# Mutating a minibinder against a SMAD/FHA domain-containing protein

The target is a SMAD/FHA domain-containing protein from Pleosporales.

Target sequence: MRSSLVPRSNIILKYTEPAEARKPSPSRTWRLYTFKGDDILDVINLWERSVWLLGREEQVVDVVTPHPSCSGQHAALQFRYTMKEDDKKEECDSMQENDRPCVRLYLIDLDSANSTRLNEKRIESGRYVEIRHGDVIEFGGSKREYVIILPHS

Starting binder: QSELAELLLAFIEEYLEARESGSGKSISNSFIAFLFRKLRSLLRRERGGGEDEDEEDDEEFFRRFRERQPELYELFERRLERERRRRRRRQ

The predicted pose of the binder on its target:
């Protein structure tokens, strides 16, 4: 399983995983569904990696977003360990890191030329935005919808 | 958590898994996308607090569901009613 981004050839990656990066539990079946209109183009099992790079540059990305308005390295989906006010520290600090409930999914726009939208709203570049079940992501002028699903969180 | 949203997700994933395994269930991508659009609408409603017009959208969804796939609609409706009875008894 890939725990970090893997450089390909001489292309410099715009994104490095943070120190709190964590692979999610495989029992939490995060999936990415790609739609174009009524067509399901792809289904990706997000739990298989701690990070997914999205963009047009096929040599370096994990999810290809081929529309010309998309940047080569457009955005990343990053699983991170984060503590929230409601969290029980004992459960979050479990020695079973892959089963920890405080590993959450985040979206970060990598200073893309034509922006990223989350649920039809443009997000600020360079900042993590928590992704929840049912969120819809769009890149640049692409009509593709990237739908995040997590059953029973 | 809406029982409608939970059942829709279970329904969708059941049929997508069956399609991947080659079990012979034949449900079109356009119908699955129709169900997903409703699921996304319901989840957005739960996040932002629904408007009154959302209830009329539910009725239109069920009408279109029944028109497009009447046999699946009856299966879905039966499962939904069973789940709603279970939740009422948890008082």
């Amino acid at each position: 399983m890939r725990s970090s981004l893997v450089p390909r050839s001489n292309i410099i990656l715009k994104y490095t995983e943070p120190a709190e990066a964590r692979k999610p539990s495989p029992s939490r079946t995060w999936r990415l569904y790609t739609f174009k209109g009524d067509d399901i183009l792809d289904v990706i099992n997000l739990w298989e990696r701690s990070v997914w790079l999205l963009g047009r540059e096929e040599q370096v990305v994990d999810v290809v977003t081929p529309h010309p308005s998309c940047s080569g390295q457009h955005a990343a989906l990053q699983f991170r360990y984060t503590m929230k006010e409601d969290d029980k520290k004992e459960e979050c600090d479990s020695m079973q890191e892959n089963d920890r409930p405080c590993v959450r999914l985040y979206l970060i726009d990598l200073d893309s030329a034509n922006s990223t939208r989350l649920n039809e709203k443009r997000i600020e570049s360079g900042r993590y935005v928590e992704i929840r079940h049912g969120d819809v992501i769009e890149f640049g002028g692409s009509k593709r919808e990237y739908v995040i699903i997590l059953p029973h969180s | 958590q809406s029982e409608l949203a939970e059942l829709l997700l279970a329904f969708i994933e059941e049929y997508l898994e069956a399609r991947e395994s080659g079990s012979g269930k034949s449900i079109s991508n356009s119908f699955i996308a129709f169900l997903f659009r409703k699921l996304r609408s319901l989840l957005r409603r739960e996040r932002g607090g629904g408007e009154d017009e959302d209830e009329e959208d539910d009725e239109e969804f069920f009408r279109r569901f029944r028109e497009r796939q009447p046999e699946l609609y009856e299966l879905f409706e039966r499962r939904l009613e069973r789940e709603r009875r279970r939740r009422r008894r948890r008082q």

All structures and binding effects described here are predicted by computation, and none has been measured.

## 1. I12L/L16V/R40L/E51F

In the binder's first helix, Leu16 rests against target Tyr33. In the second, Arg40 forms a salt bridge with target Glu145 and leans on Val147. Binder Ile12 (first helix) and Glu51 (a loop) make no lasting contact.

Against the target, this variant is predicted to outperform the starting binder, and it becomes the parent sequence. Leu40 lies against target Gly134 and Val147, Val16 touches target Arg31 and Tyr33, and Leu12 grazes that tyrosine, while Phe51 stays unengaged. Elsewhere, binder Glu13 meets target Pro151, binder Phe36 reaches Val147, and binder Arg37 hydrogen-bonds to the Gly37 backbone. The binder's Glu6 and Leu9 lose touch with target His152 and Ile149, respectively. Better nonpolar packing may explain the gain, but no single mutation can take the credit.

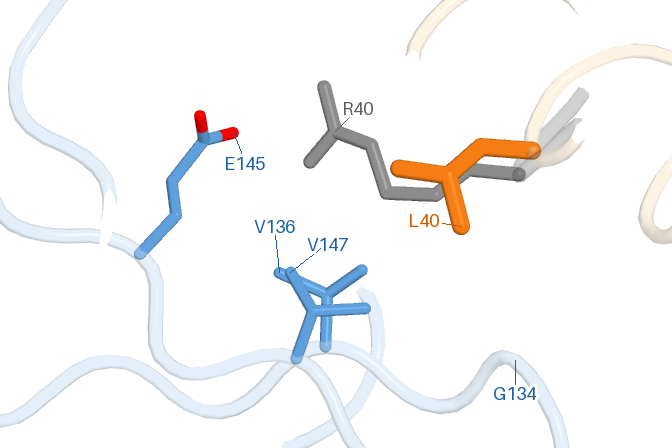
R40L beside target Gly134, Val136, Glu145 and Val147, with the old side chain gray, the new one orange and target residues blue. Dashes in these pictures mark polar contacts in a single prediction; a bond that most other predictions lack is treated as absent in the text.

## 2. L40A

Binder Leu40 covers target Gly134 and Val147, and alanine trims it to a methyl group.

L40A seems to hurt predicted binding badly, and no reliable complex emerges. Alanine is probably too short to fill the space over this nonpolar patch, which suggests that the leucine is an anchor.

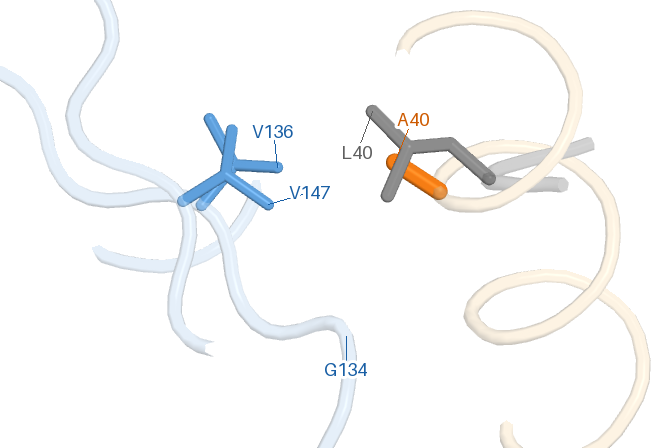
L40A with target Gly134, Val136 and Val147.

## 3. E13T/N29R/R37K/L40R

Binder Glu13, in the first helix, touches target Pro151. In the second helix, Asn29 brushes target Asp38 and Ile40, Arg37 bonds to the target's Gly37 backbone and Glu145, and Leu40 covers target Gly134 and Val147.

Predicted binding deteriorates versus the parent sequence, and the binder's placement becomes uncertain. Returning a charge to the nonpolar patch under position 40 is a plausible cause, although the other mutations could contribute.

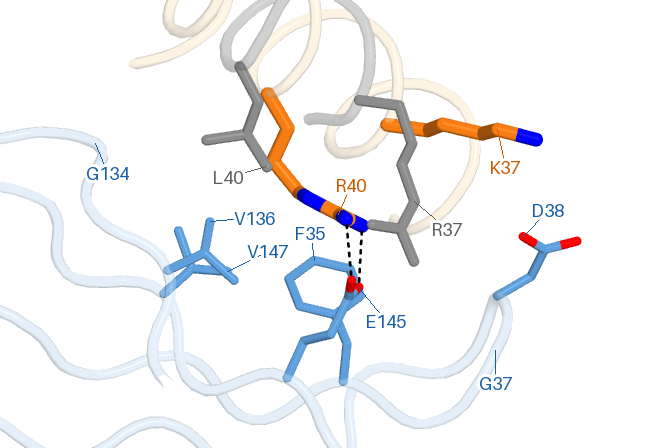
L40R and R37K near target Gly37, Asp38, Gly134, Glu145 and Val147.

## 4. E13Y

Here binder Glu13, which lies against target Pro151, alone becomes an aromatic residue.

The E13Y variant shows reduced binding in the prediction, with no dependable model of the complex. The ring may be too bulky here. It also removes a negative charge near target Arg31, the glutamate's salt-bridge partner in the starting design.

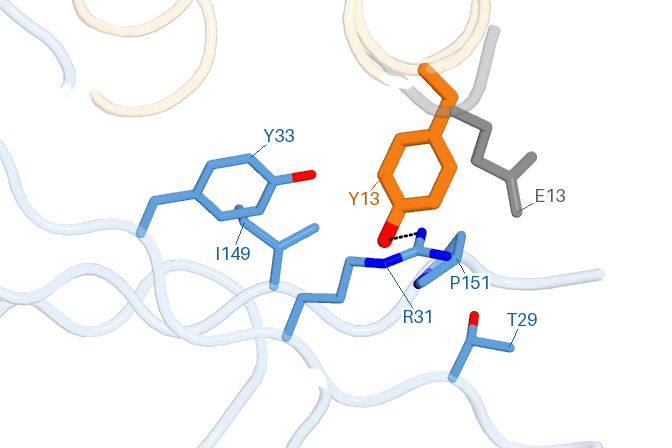
E13Y among target Thr29, Arg31, Tyr33, Ile149 and Pro151.

## 5. E6D

Glu6, early in the binder's first helix, has no persistent target partner in the parent sequence.

The E6D variant is predicted to perform about on par with the parent sequence, which stays in place. Asp6 finds no partner either, so shortening this side chain presumably costs little.

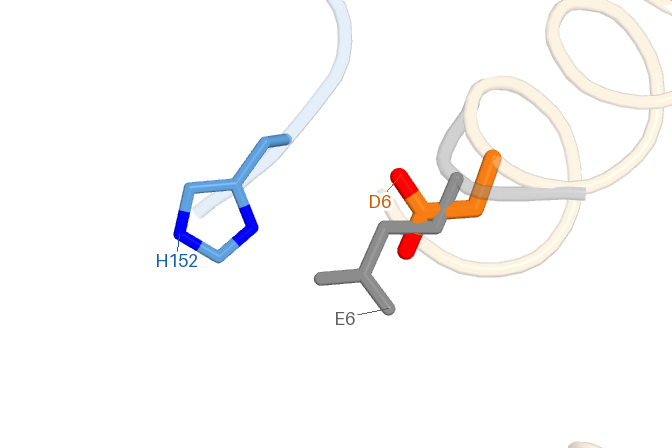
E6D and target His152.

## 6. E13T/N29Q/A33N/R37K

Binder Ala33, in the second helix, nestles against target Phe35 and Asp38. Binder Glu13 touches target Pro151, binder Asn29 skims target Asp38 and Ile40, and binder Arg37 holds the target's Gly37 backbone and Glu145.

These mutations together seem to hurt predicted binding. Thr13 keeps the proline contact, but Gln29 loses touch with the target. Asn33 hydrogen-bonds to target Asp39, and Lys37 pairs with target Asp38 in place of the arginine's partners. Binder Ile32 leaves target Ile40, and binder Arg47 shifts its backbone hydrogen bond from target His133 to Gly134. The new polar contacts apparently fail to repay what is lost, though the cost cannot be assigned to one mutation.

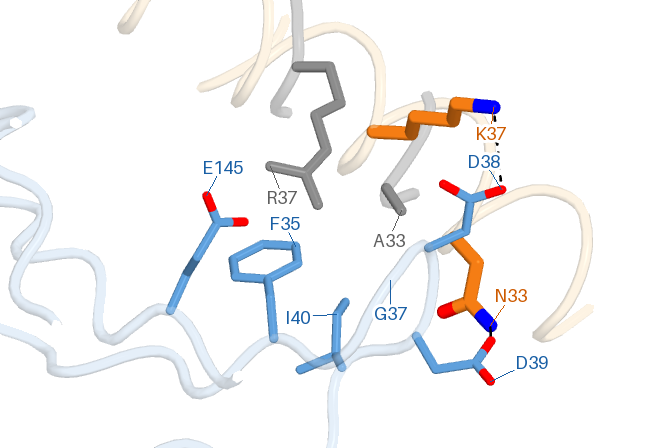
A33N and R37K beside target Phe35, Gly37, Asp38, Asp39, Ile40 and Glu145.

## 7. S30E/R37K/L40R/Q69E

Ser30, in the binder's second helix, lightly touches target Asp38, while Gln69 sits in a binder loop without a regular partner. Binder Arg37 and Leu40 engage target Gly37 and Glu145, and Gly134 and Val147, respectively.

Predicted binding falls sharply from that of the parent sequence, and no convincing bound arrangement appears. Losing the leucine is again a suspect, and Glu30 may add repulsion from target Asp38.

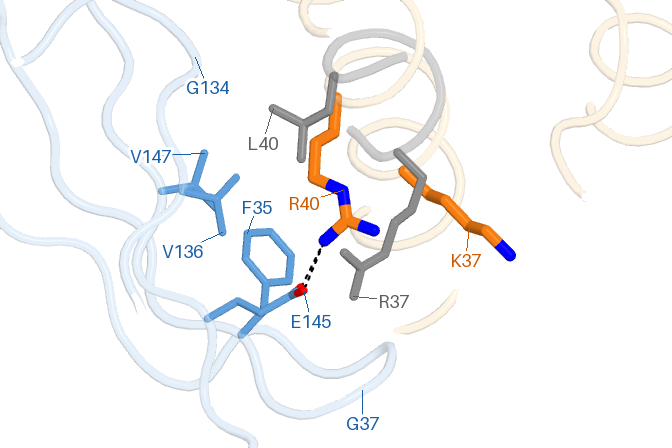
L40R and R37K with target Phe35, Gly37, Gly134, Val136, Glu145 and Val147.

## 8. R37E

This mutation reverses the charge of binder Arg37, which donates a hydrogen bond to the target's Gly37 backbone and forms a salt bridge with Glu145.

The R37E variant shows greatly reduced predicted binding, and its position on the target is unresolved. Glutamate cannot donate that hydrogen bond, and it is probably repelled by target Glu145 and nearby Asp38.

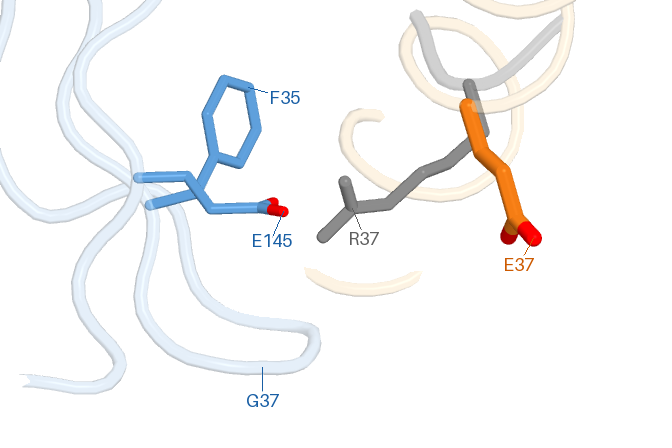
R37E near target Phe35, Gly37 and Glu145.

## 9. N29Y

Binder Asn29 makes only glancing contact with target Asp38 and Ile40.

Against the target, N29Y is predicted to do worse than the parent sequence. Tyr29 just grazes target Ile40, so the larger ring seems to buy no useful packing. These faint contacts do not otherwise explain the drop.

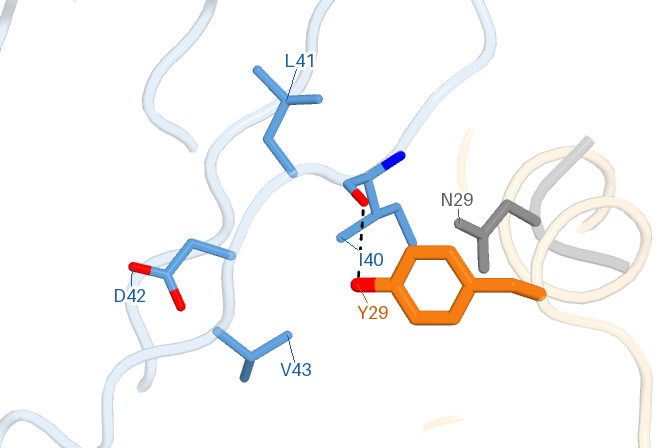
N29Y alongside target Ile40, Leu41, Asp42 and Val43.

## 10. E20D

Glu20, in the binder's first helix, hydrogen-bonds to target Asn45.

E20D seems to matter little for predicted binding and is not carried forward. The shorter Asp20 only brushes the asparagine, and binder Arg37 loses its salt bridge with target Glu145. Neither interaction appears essential, so the harm from R37E probably goes beyond a missing salt bridge.

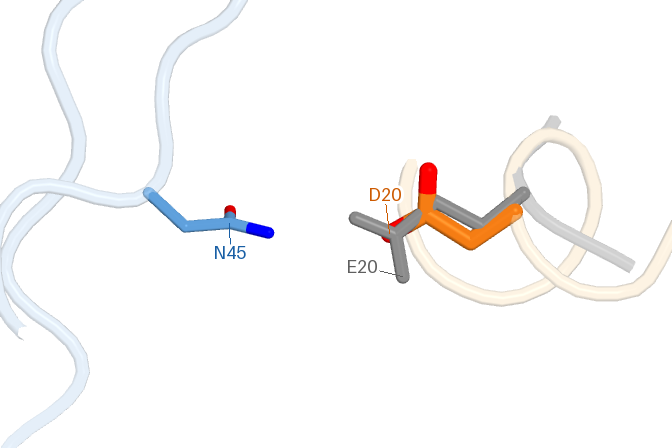
E20D and target Asn45.

## 11. E13S/S26P/R37K/L40R

Ser26 lies in a binder loop and does not engage the target. Binder Glu13 contacts target Pro151, binder Arg37 links to target Gly37 and Glu145, and binder Leu40 sits over target Gly134 and Val147.

Computed binding deteriorates steeply versus the parent sequence, leaving no trustworthy complex. Every variant pairing R37K with L40R has fared poorly, though always with other mutations present. The starting binder did dock with Arg40, so arginine there looks less favorable than leucine without being impossible.

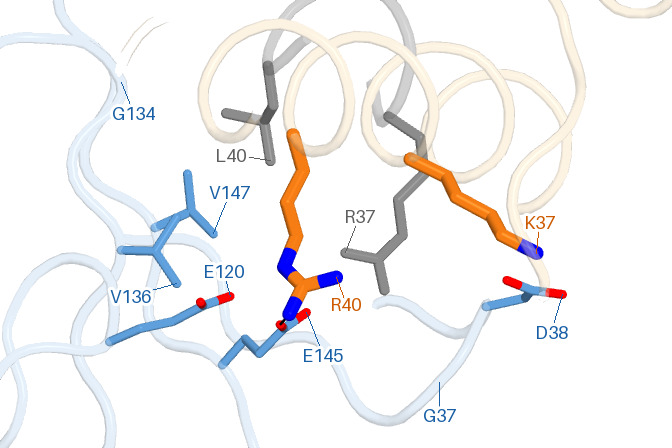
L40R and R37K near target Gly37, Asp38, Gly134, Val136, Glu145 and Val147.

## 12. Q1N

The binder's N-terminal Gln1 makes slight contact with target His133.

The Q1N variant shows essentially unchanged predicted binding, and the parent sequence is kept. Asn1 has no lasting contact, which suggests that this end of the chain contributes little.

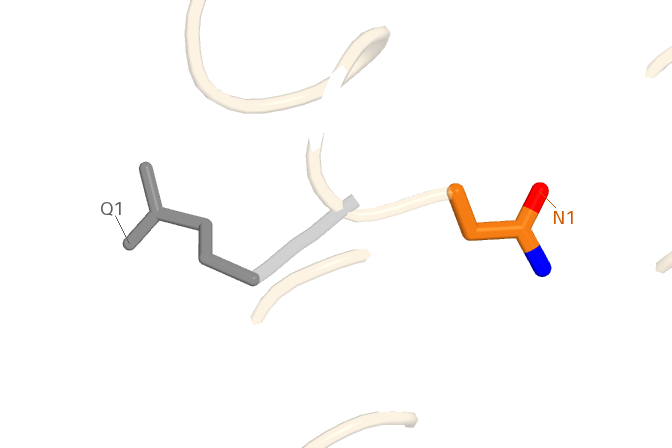
Q1N, with the old binder laid onto the new pose and no target residue close enough to draw.

## 13. L9F/R19N/L39M/L40M

In the binder's first helix, Leu9 rests on target His133, and Arg19 skims target Ile40 and Val43. In the second, Leu39 grazes target Ile149, and Leu40 covers target Gly134 and Val147.

This variant is predicted to perform far worse than the parent sequence, and it cannot be placed reliably on the target. All the leucine replacements are nonpolar, so hydrophobicity alone seems insufficient. Phe9 may crowd its site, or the methionines may fit poorly, but these effects cannot be separated from that of R19N.

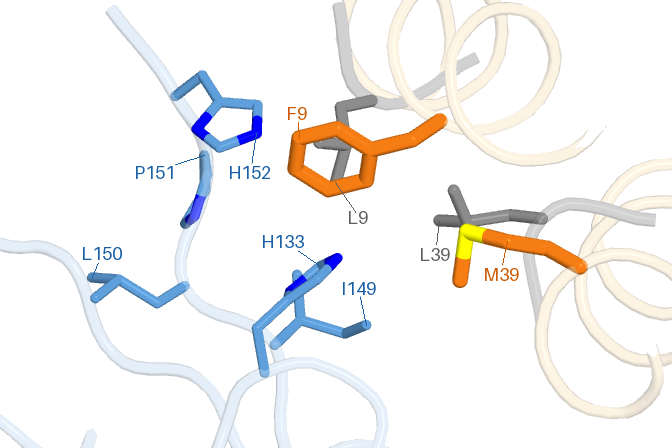
L9F and L39M beside target His133, Ile149, Leu150, Pro151 and His152.

## 14. L43H

Binder Leu43, about a helical turn beyond Leu40, presses against target His133.

L43H seems to hurt predicted binding, and the bound geometry becomes doubtful. A flat, polar imidazole probably replaces the leucine's nonpolar contact poorly.

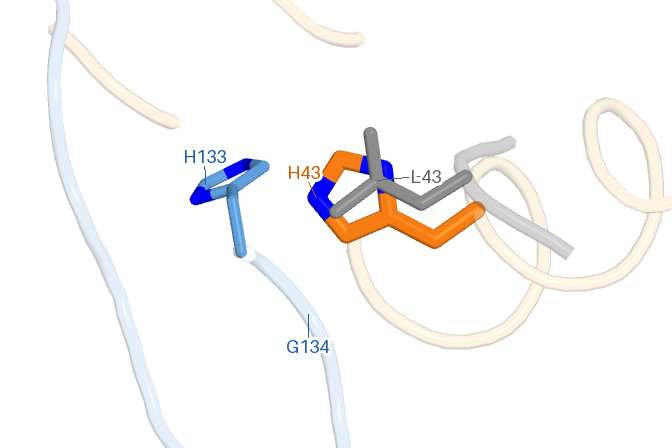
L43H with target His133 and Gly134.

## 15. Y15W

Tyr15, in the binder's first helix, lies against target Ile40.

With Y15W, predicted binding improves over the parent sequence, and the mutation is carried forward. Trp15 keeps the same partner. Its broader indole ring likely buries more of the isoleucine, strengthening an existing hydrophobic contact.

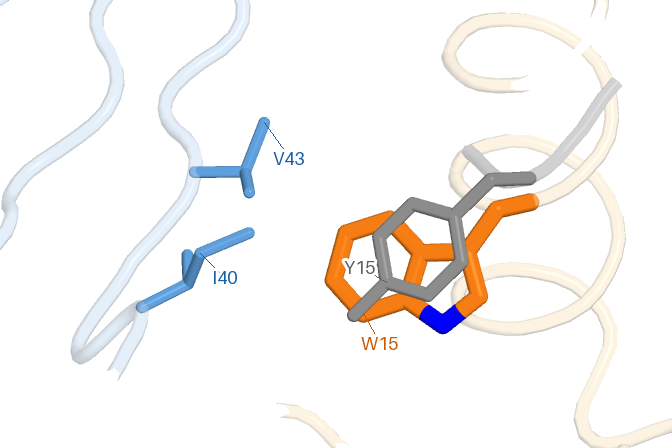
Y15W beside target Ile40 and Val43.

## 16. E17D

Glu17, also in the binder's first helix, makes no sustained contact with the target.

The E17D variant shows about the same predicted binding and is not adopted. Asp17 brushes target Arg31, and binder Arg37 gains a salt bridge with target Asp38. These additions apparently count for little, perhaps because exposed charges are already well solvated.

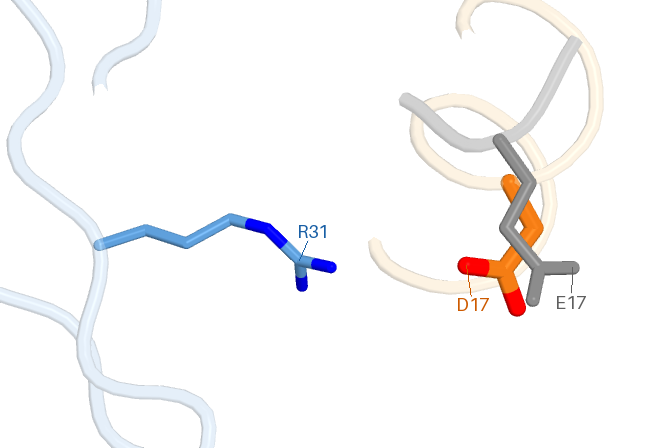
E17D and target Arg31.

## 17. F36M

Phe36, in the binder's second helix, sits in a hydrophobic cluster of target strand residues: Tyr33, Phe35, Val147 and Ile149.

Against the target, F36M is predicted to perform better than the parent sequence, and it is kept. Met36 retains all of those partners, while binder Glu13 gains contact with target Arg31 and binder Glu20 forms a salt bridge with it. The flexible methionine may fit the cluster more easily than a rigid ring, letting the first helix settle against the arginine.

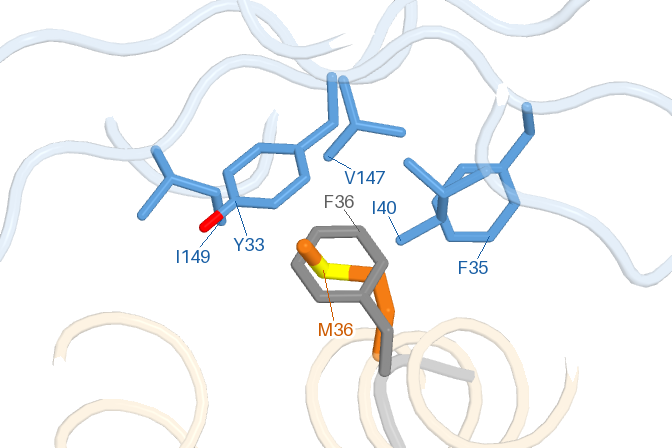
F36M among target Tyr33, Phe35, Ile40, Val147 and Ile149.

## The resulting design

The best design overall carries I12L/Y15W/L16V/F36M/R40L/E51F. It is predicted to bind far better than the starting binder, with a confidently modelled interface.

Final sequence: QSELAELLLAFLEEWVEARESGSGKSISNSFIAFLMRKLLSLLRRERGGGFDEDEEDDEEFFRRFRERQPELYELFERRLERERRRRRRRQ

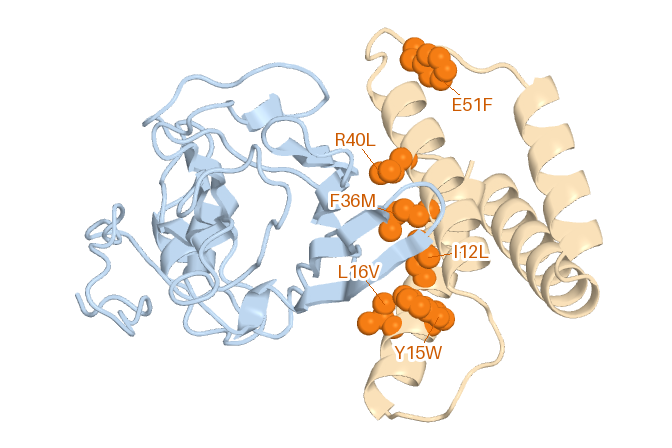
The final complex, with the target pale blue, the binder pale orange and side chains that differ from the start shown as orange spheres.

## What this target wants from a binder

The predictions favor well-fitted nonpolar side chains over the target's strands. On the binder's second helix, that means flexible Met36 against target Tyr33, Phe35, Val147 and Ile149, Leu40 over target Gly134, Val136 and Val147, and Leu43 against target His133. On the first helix, a broad Trp15 covers target Ile40 and Val43. Binder Val16 meets target Arg31, Tyr33 and Val43, and binder Leu9 meets target His133 and Pro151, though neither position was tested alone.

Around this core, the models favor complementary polar groups. Binder Arg37 engages the target's Gly37 backbone and Glu145, binder Glu13 and Glu20 pair with target Arg31, and binder Arg47 reaches the target's His133 backbone and Asp135. Binder Asn29 hydrogen-bonds to the backbone of target Ile40.

The predictions most strongly disfavor shrinking binder position 40 to alanine or making position 37 acidic. They also argue against tyrosine at 13 or 29, histidine at 43 and, less directly, arginine at 40. Conservative shortening at binder positions 1, 6, 17 and 20 makes little predicted difference.